# Mutating a nanobody against a Chitinophaga OB-fold protein

The target was a protein from the bacterium Chitinophaga that contains an OB-fold domain, a compact barrel of beta strands. The nanobody's modelled site covered strands and loops that mixed aromatic side chains with acidic and basic ones.

Target sequence: MKQLLTSILLFTTVAFVIPPQEQLTVGEVLRKARQLDRDSTTVQLIGYITGKVSKGLYKFEDKTAEIKVYIDDNYLPAKPFDDRIQMVVYAWVQYEQNKPVTLRANRLVTEF

Starting nanobody sequence: EVQLVESGGGLVQAGGSLRLSCAASGFTVEYYRMGWYRQAPGKQRVVVASINTTRIINYANSVKGRFTISRDNAKNTVYLQMNSLKPEDTAVYYCARHIFIFLKEEPSWGQGTQVTVSS

Folding the sequences together gives this model.
Amino acid sequence: MKQLLTSILLFTTVAFVIPPQEQLTVGEVLRKARQLDRDSTTVQLIGYITGKVSKGLYKFEDKTAEIKVYIDDNYLPAKPFDDRIQMVVYAWVQYEQNKPVTLRANRLVTEF
Amino acid sequence: EVQLVESGGGLVQAGGSLRLSCAASGFTVEYYRMGWYRQAPGKQRVVVASINTTRIINYANSVKGRFTISRDNAKNTVYLQMNSLKPEDTAVYYCARHIFIFLKEEPSWGQGTQVTVSS
Repeated sequence: MKQLLTSILLFTTVAFVIPPQEQLTVGEVLRKARQLDRDSTTVQLIGYITGKVSKGLYKFEDKTAEIKVYIDDNYLPAKPFDDRIQMVVYAWVQYEQNKPVTLRANRLVTEF
Repeated sequence: EVQLVESGGGLVQAGGSLRLSCAASGFTVEYYRMGWYRQAPGKQRVVVASINTTRIINYANSVKGRFTISRDNAKNTVYLQMNSLKPEDTAVYYCARHIFIFLKEEPSWGQGTQVTVSS
């Protein structure tokens, strides 16, 4: 009985090594938002940062749609950028019923 | 020098239509995010409609189904077709070129055109 419990705990700790990741368009994220949030999937998006809504909250778009992205200051590039530079964002999807879908960056935003 | 010149405003009866034009010079409208804003007396300037470089269009909820933004790249001009006008649409309407650079919004504005909708 003790060996079975220890084996289960060991097996479960190994399973957390790599979280799921998907390269998606903004349109695909919006369509799959509930599932992506539920599964804690990190999405990779390639697009443009086009505005600032408030401190730490930005507008992001690609050719399919627009979405708001929380980006902590330490995840912003040190190099200056503008809304014509294509950026790579890795983020969690934040889904809530009856609210706009948002993203939360979980890595440094970089140029594509 | 960047210039945006709005035209097409005026006095119109409720239920009427107007078409605003924004003639741009000093840049190419196709390569920038463009928008129409309005400012009613004593209020903040608010977005009405926008069009991005890939033609994704957004409208304020209060104008959806009544207003249409469009772009004529050959004329370097942005339009706002306003139908089913209401007294609440009375405002100065501004054309804007949007730029987001160094984490700041740096819009360029036109002079504005007055739209007055009478009951």

All structures and changes in binding were computed rather than measured, with each mutant judged by how a structure prediction model scored its interface. Residues are numbered sequentially along each chain, not by an antibody scheme.

All three of the nanobody's binding loops met the target at the start. CDR1 reached target Thr50, Glu61, Asp83 and Arg84, while CDR2 lay along the target stretch from Glu61 to Glu66. CDR3 contacted the target's Ile49 to Lys52 strand, Tyr58, Leu76 and the loop from Pro80 to Asp83. Each mutant was made from the best design so far and compared with it. Mutated positions always belong to the nanobody.

## Phe100His

Phe100His, in CDR3, ranked lower than the starting design. The phenylalanine had rested against target Ile49, Thr50, Gly51, Lys52, Tyr58 and Asp83, with its backbone hydrogen-bonded to Asp83. The mutant could not be placed reliably, but a smaller, more polar ring probably suited this broad surface less well.

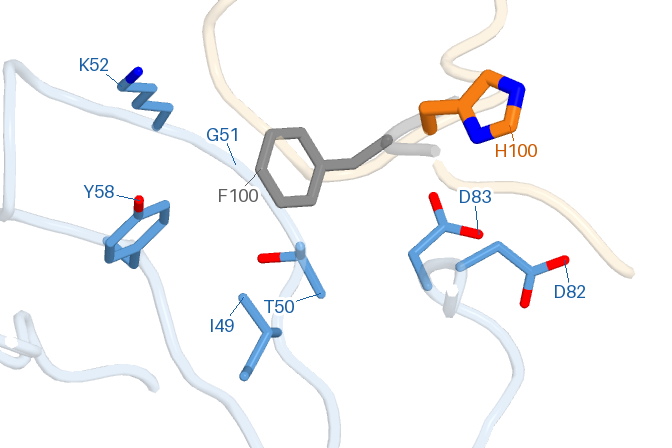
Phe100His overlaid on the earlier pose near target Ile49 to Lys52, Tyr58 and Asp83, with the old side chain gray, the new one orange and target residues blue. The close-ups each come from a single predicted structure, whose polar contacts are dashed; the description keeps to bonds found in a majority of the models.

## Asn52Leu/Thr54Pro

Predicted affinity decreased with the CDR2 pair Asn52Leu/Thr54Pro. Nanobody Asn52 had hydrogen-bonded to target Glu61, and Thr54 had touched target Lys63. Leucine cannot form that side-chain bond, and proline restricts the backbone. Either could have been responsible, and the mutant's own contacts were uncertain.

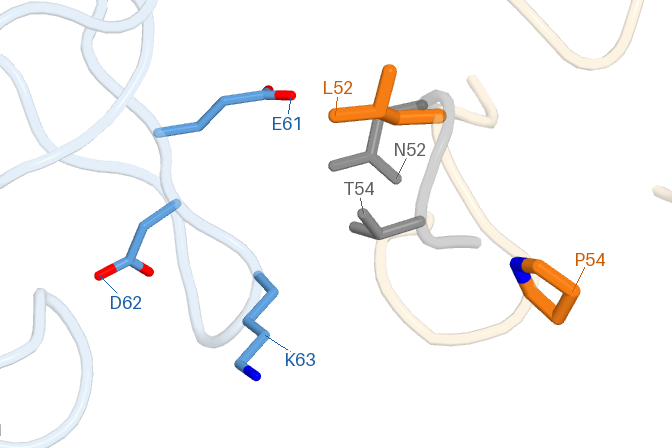
Asn52Leu/Thr54Pro laid onto the earlier pose beside target Glu61, Asp62 and Lys63.

## Ile56Val

Ile56Val was inferior by the score. This CDR2 isoleucine had leaned on Lys63 and Thr64 in a target loop. Valine is one carbon shorter and may have reached the loop less well, though there was no dependable model of the complex to confirm it.

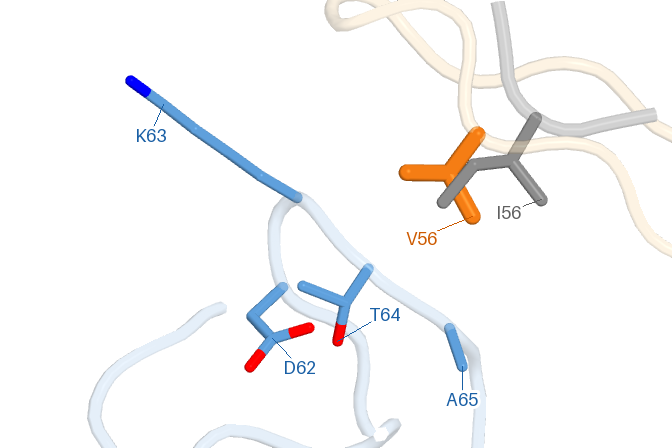
Ile56Val beside the target loop from Asp62 to Ala65.

## Phe100Gln

Phe100Gln was predicted to be strongly deleterious. No trustworthy arrangement of the two proteins emerged. A flexible, polar amide was presumably a poor substitute for the flat, nonpolar ring that had covered the target's Ile49 to Lys52 strand and Tyr58. Unlike histidine, it did not even preserve a ring.

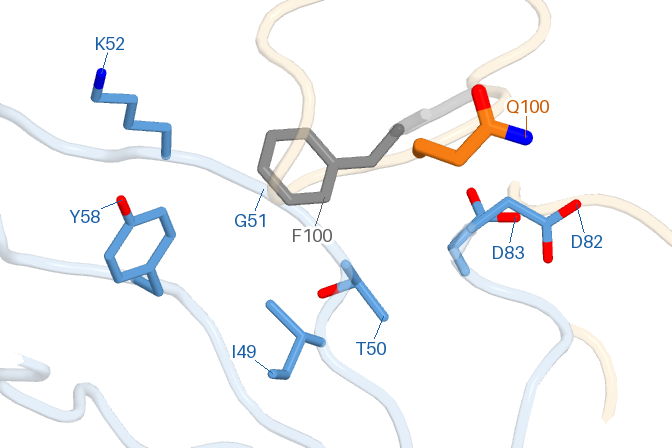
Phe100Gln superimposed on the earlier pose, with target Ile49 to Lys52, Tyr58 and Asp83.

## Arg33Lys/Ile101His

The double mutant Arg33Lys/Ile101His ranked below the starting design. In CDR1, Arg33 had formed salt bridges with target Glu61 and Asp83 and touched target Thr50, while Ile101 in CDR3 had lain against target Asp82. Lysine keeps the charge but lacks the broad, forked end that helps arginine span two acids. The new contacts were unresolved, and the loss could not be assigned to either mutation.

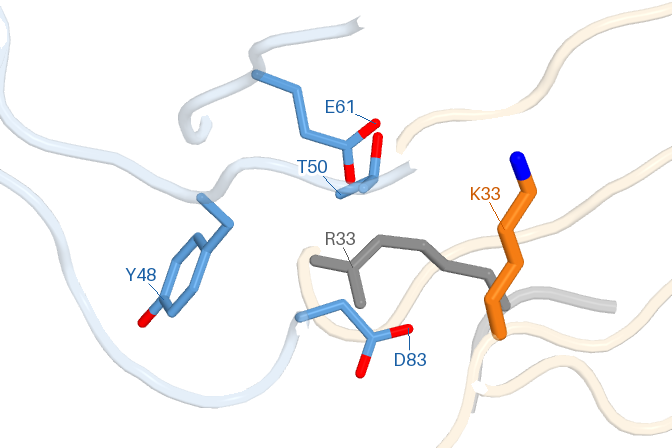
The Arg33Lys mutation among target Tyr48, Thr50, Glu61 and Asp83.

## Phe100Tyr

With Phe100Tyr, predicted affinity fell. Tyrosine adds only a hydroxyl to the ring that had sat against the target strand and Tyr58. That group may have lacked room or a hydrogen-bonding partner, although the mutant's placement was too doubtful to tell.

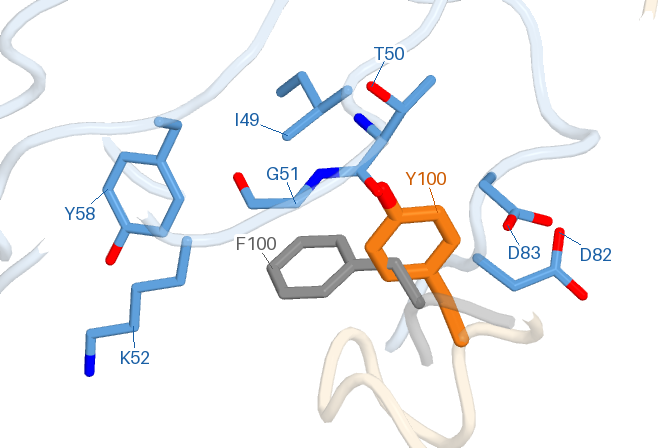
Phe100Tyr overlaid on the earlier pose near target Ile49 to Lys52, Tyr58 and Asp83.

## Ile101Asn

Ile101Asn was predicted to be deleterious, so the starting design remained the best so far. The isoleucine's contact had been with target Asp82, and the mutant gave no clear binding geometry. A nonpolar side chain can fit against the carbon atoms of an acidic residue, and asparagine may have lost that fit or altered the shape of CDR3.

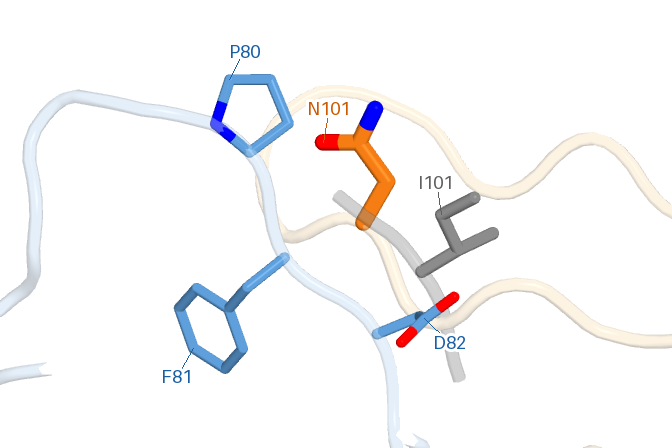
Ile101Asn next to target Pro80, Phe81 and Asp82.

## Ile99Arg

Ile99Arg ranked far higher than the starting design. The CDR3 isoleucine had only grazed target Asp83. Arginine formed salt bridges with both Asp82 and Asp83 of the target and lay against Asp83 and Arg84, while nanobody Tyr32 also settled against target Arg84. Pairing with two neighboring acids apparently outweighed the cost of approaching that arginine's positive charge. The mutation was carried forward.

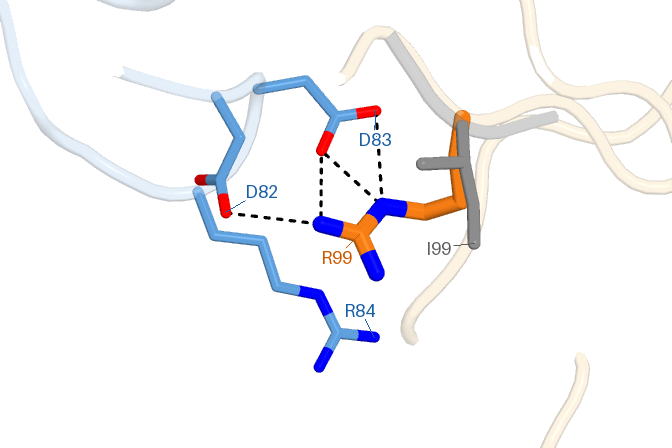
Ile99Arg with target Asp82, Asp83 and Arg84.

## Phe100Leu

Added to the Ile99Arg design, Phe100Leu decreased predicted affinity. Leucine kept the backbone hydrogen bonds to target Asp83 and still touched target Ile49, Thr50 and Gly51, but no longer reached Lys52 or Tyr58. Nanobody Tyr32 also lost its hydrogen bond to target Arg84, while Arg99 was no longer close to that residue's charge. Being hydrophobic seemed insufficient here without the ring's reach.

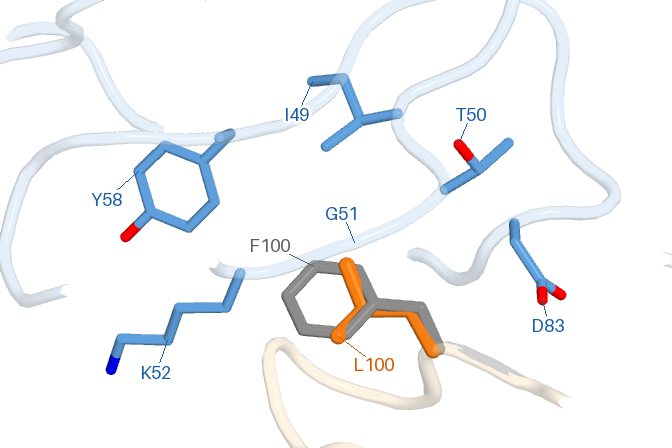
Phe100Leu against target Ile49 to Lys52, Tyr58 and Asp83.

## Leu103Ile

Leu103Ile was far inferior by the score. This CDR3 leucine had nestled against a hydrophobic patch made of target Tyr58, Leu76 and Phe81. Isoleucine has the same atoms but branches closer to the backbone, so the result suggested a strict demand on shape. The prediction did not establish where the mutant sat.

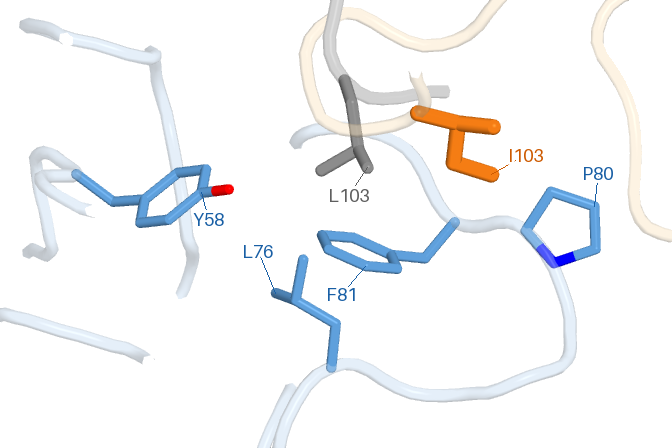
Leu103Ile near target Tyr58, Leu76, Pro80 and Phe81.

## Phe102Glu

Predicted affinity dropped sharply with Phe102Glu. In CDR3, Phe102 had contacted target Pro80 and Phe81 and shared a backbone hydrogen bond with the latter. The mutant lacked a reliable pose, but one plausible cause was the arrival of a negative charge near the target loop carrying Asp82 and Asp83.

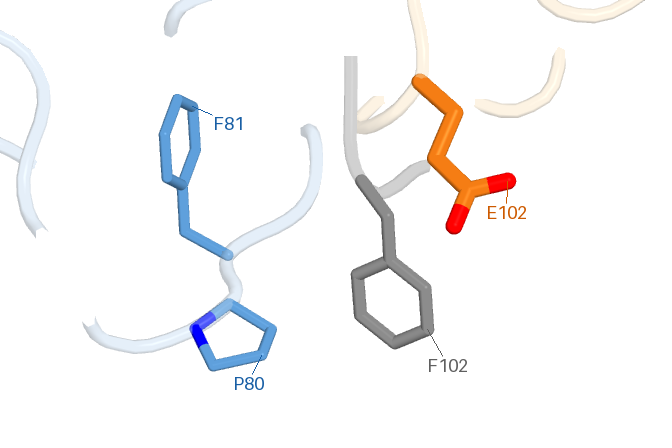
Phe102Glu laid onto the earlier pose beside target Pro80 and Phe81.

## Asn52Asp

Asn52Asp ranked far lower than the Ile99Arg design. Asparagine can donate a hydrogen bond to its partner, target Glu61, whereas the similarly shaped aspartate offers no side-chain donor and carries a like charge. Repulsion from target Glu61, and perhaps Asp62 and Glu66, was a likely explanation, although the complex was not modelled with confidence.

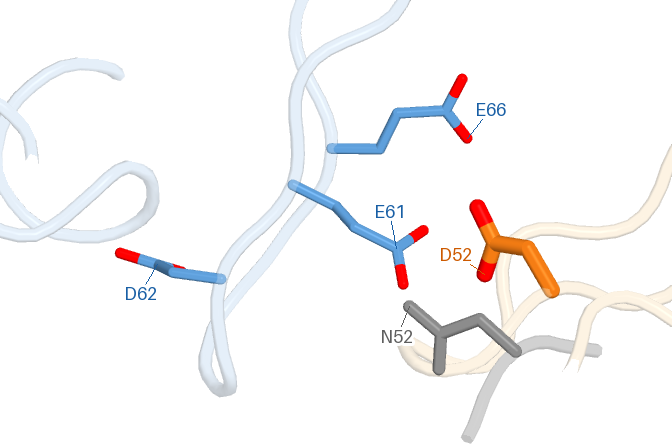
Asn52Asp with target Glu61, Asp62 and Glu66.

## His98Leu

His98Leu was superior by the score and joined Ile99Arg in the best design so far. The CDR3 histidine had made only glancing contact with target Thr50, Gly51 and Asp83, and leucine merely brushed Asp83. Nanobody Arg33 gained a hydrogen bond to the backbone of target Thr50 but lost its salt bridge to Glu61, and nanobody Tyr32 lost its hydrogen bond to target Arg84. These contacts did not explain the gain.

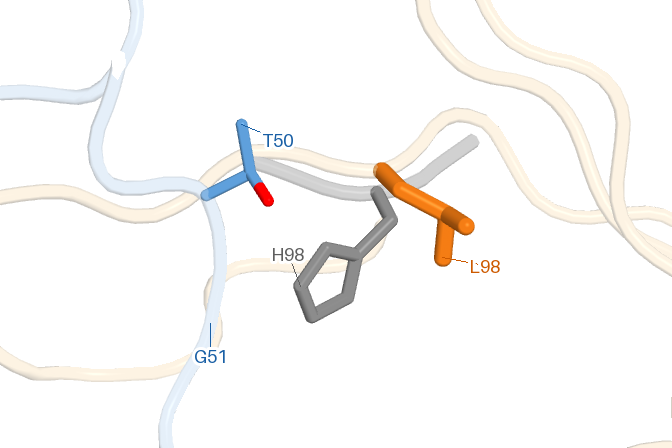
His98Leu near target Thr50 and Gly51.

## Leu103Gly

In the His98Leu/Ile99Arg design, Leu103Gly was predicted to be highly deleterious. Leucine had pressed against target Tyr58 and Phe81, whereas glycine scarcely reached target Lys52 and Phe81. Nanobody Arg99 also stopped resting on target Arg84, although Tyr32 regained its hydrogen bond there. Removing the side chain probably uncovered the aromatic patch and may have loosened CDR3.

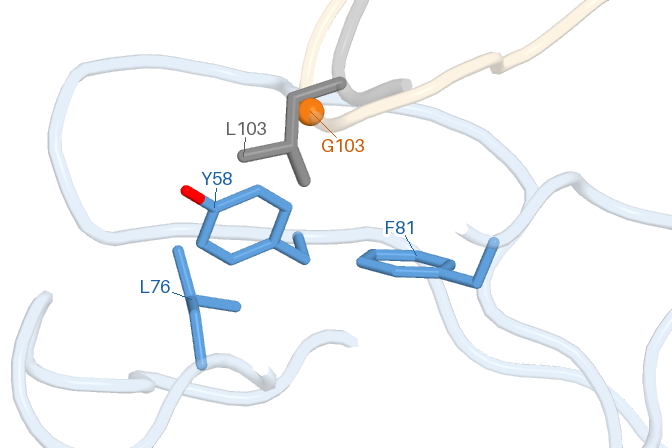
Leu103Gly beside target Tyr58, Leu76 and Phe81.

## Ile101Val

Ile101Val was predicted to be neutral and was not carried forward. Valine lay against target Asp82 just as isoleucine had. Both are nonpolar and branch next to the backbone, so isoleucine's extra carbon appeared to add little at this position.

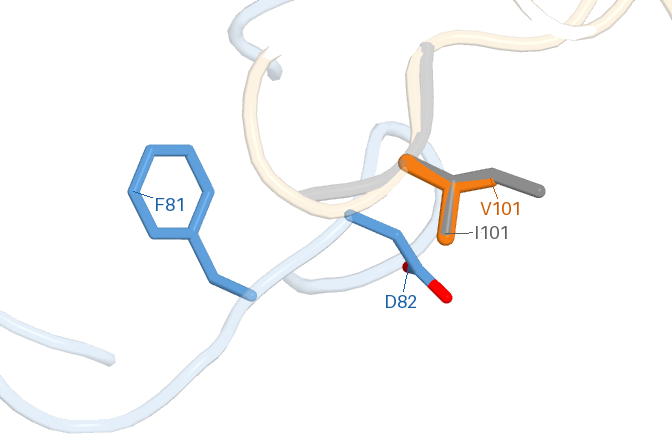
Ile101Val next to target Phe81 and Asp82.

## Phe100Tyr/Leu103Asp

Together, Phe100Tyr/Leu103Asp caused a large decrease in predicted affinity. Tyrosine kept most of the phenylalanine's contacts but lost target Tyr58. Aspartate gained a salt bridge to target Lys52 while giving up the leucine's contacts with Tyr58 and Phe81. The new charge pair apparently could not repay the lost nonpolar contact, though the share due to each mutation was unclear.

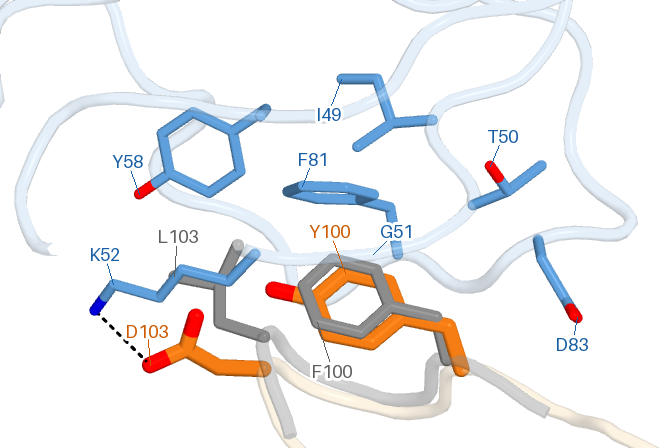
Phe100Tyr/Leu103Asp with target Ile49 to Lys52, Tyr58, Phe81 and Asp83.

## Ile101Ala

Ile101Ala ranked far below the best design so far. Its position on the target was uncertain, but a lone methyl group may have been too small to keep the contact with target Asp82. Taken with the asparagine and valine mutants, this pointed to a preference for a branched, nonpolar side chain, which might also help keep the backbone extended.

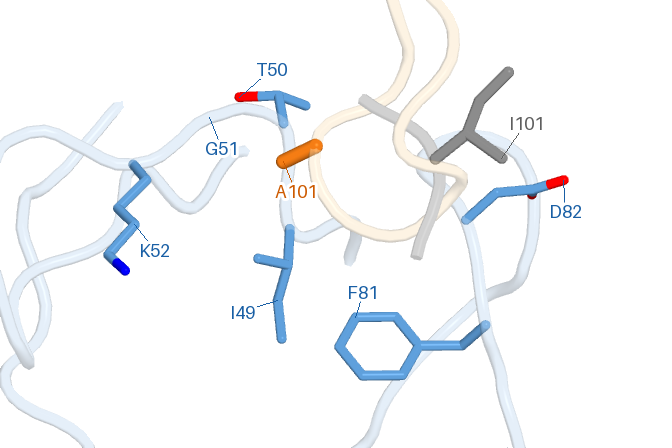
Ile101Ala superimposed on the earlier pose, with target Ile49 to Lys52, Phe81 and Asp82.

## Thr54Phe/Phe102Asn

Predicted affinity increased with Thr54Phe/Phe102Asn, and both mutations were kept. Where threonine had touched only target Lys63, the larger Phe54 reached Tyr48 and Asp62 as well. Asn102 gave up the old ring's contacts with target Pro80 and Phe81 but preserved the backbone hydrogen bond to Phe81. Nanobody Asn58 also recovered a hydrogen bond to target Glu66 seen in the starting design. The wider CDR2 contact may have helped, but neither mutation was tested alone.

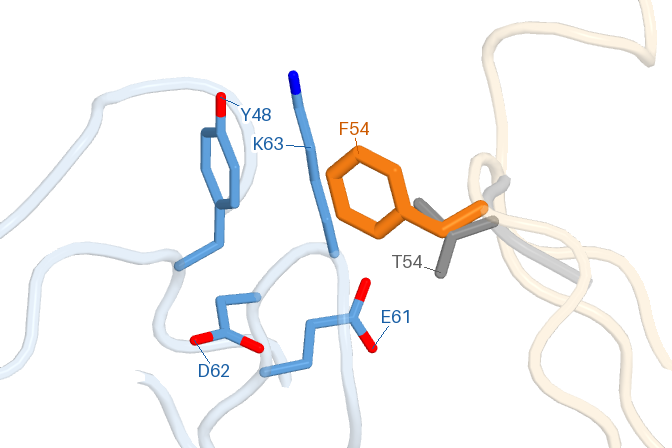
The Thr54Phe mutation among target Tyr48, Glu61, Asp62 and Lys63.

## Arg99Asn

By the score, Arg99Asn was greatly inferior to the best design so far. Arginine had paired with target Asp82 and Asp83, and the shorter, uncharged asparagine cannot form salt bridges. Although no convincing complex was predicted, the result agreed with the earlier comparison to isoleucine in favoring a long, positive side chain here.

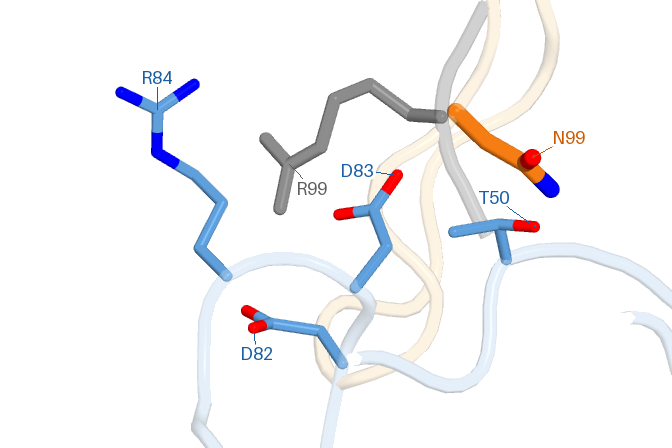
Arg99Asn overlaid on the earlier pose near target Thr50, Asp82, Asp83 and Arg84.

## The final design: Thr54Phe/His98Leu/Ile99Arg/Phe102Asn

The best design overall carried Thr54Phe/His98Leu/Ile99Arg/Phe102Asn. It ranked far higher than the start, and its interface was predicted with confidence. In this model, nanobody Arg33 again formed a salt bridge with target Glu61.

Final nanobody sequence: EVQLVESGGGLVQAGGSLRLSCAASGFTVEYYRMGWYRQAPGKQRVVVASINTFRIINYANSVKGRFTISRDNAKNTVYLQMNSLKPEDTAVYYCARLRFINLKEEPSWGQGTQVTVSS

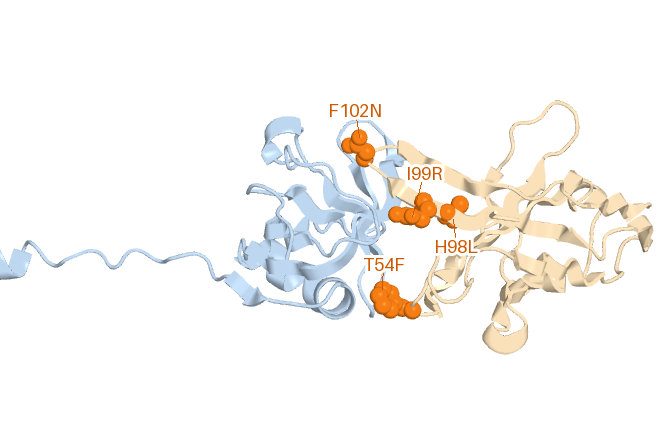
The whole final complex, with the target pale blue, the nanobody pale orange and the side chains that differ from the start as orange spheres.

## What this target wanted from a binder

The predictions favored an interface carried by CDR3 positions 99 to 103. Arginine at 99 paired with target Asp82 and Asp83, phenylalanine at 100 covered the target strand and Tyr58, and leucine at 103 fitted against target Tyr58 and Phe81. Position 101 did best with isoleucine or valine. Position 102 bonded through its backbone and accepted asparagine, at least alongside phenylalanine at 54. Leucine was preferred to histidine at 98 for reasons the contacts left open.

Around this core, the predictions favored partners for target Glu61, namely asparagine at 52 and arginine at 33, though the latter was changed only in a double mutant. They also favored isoleucine over valine at 56. They argued against acidic residues at 52 and 102, small or polar ones at 101, loss of the arginine at 99, and every replacement tried at 100 and 103, even those as conservative as Phe100Tyr and Leu103Ile.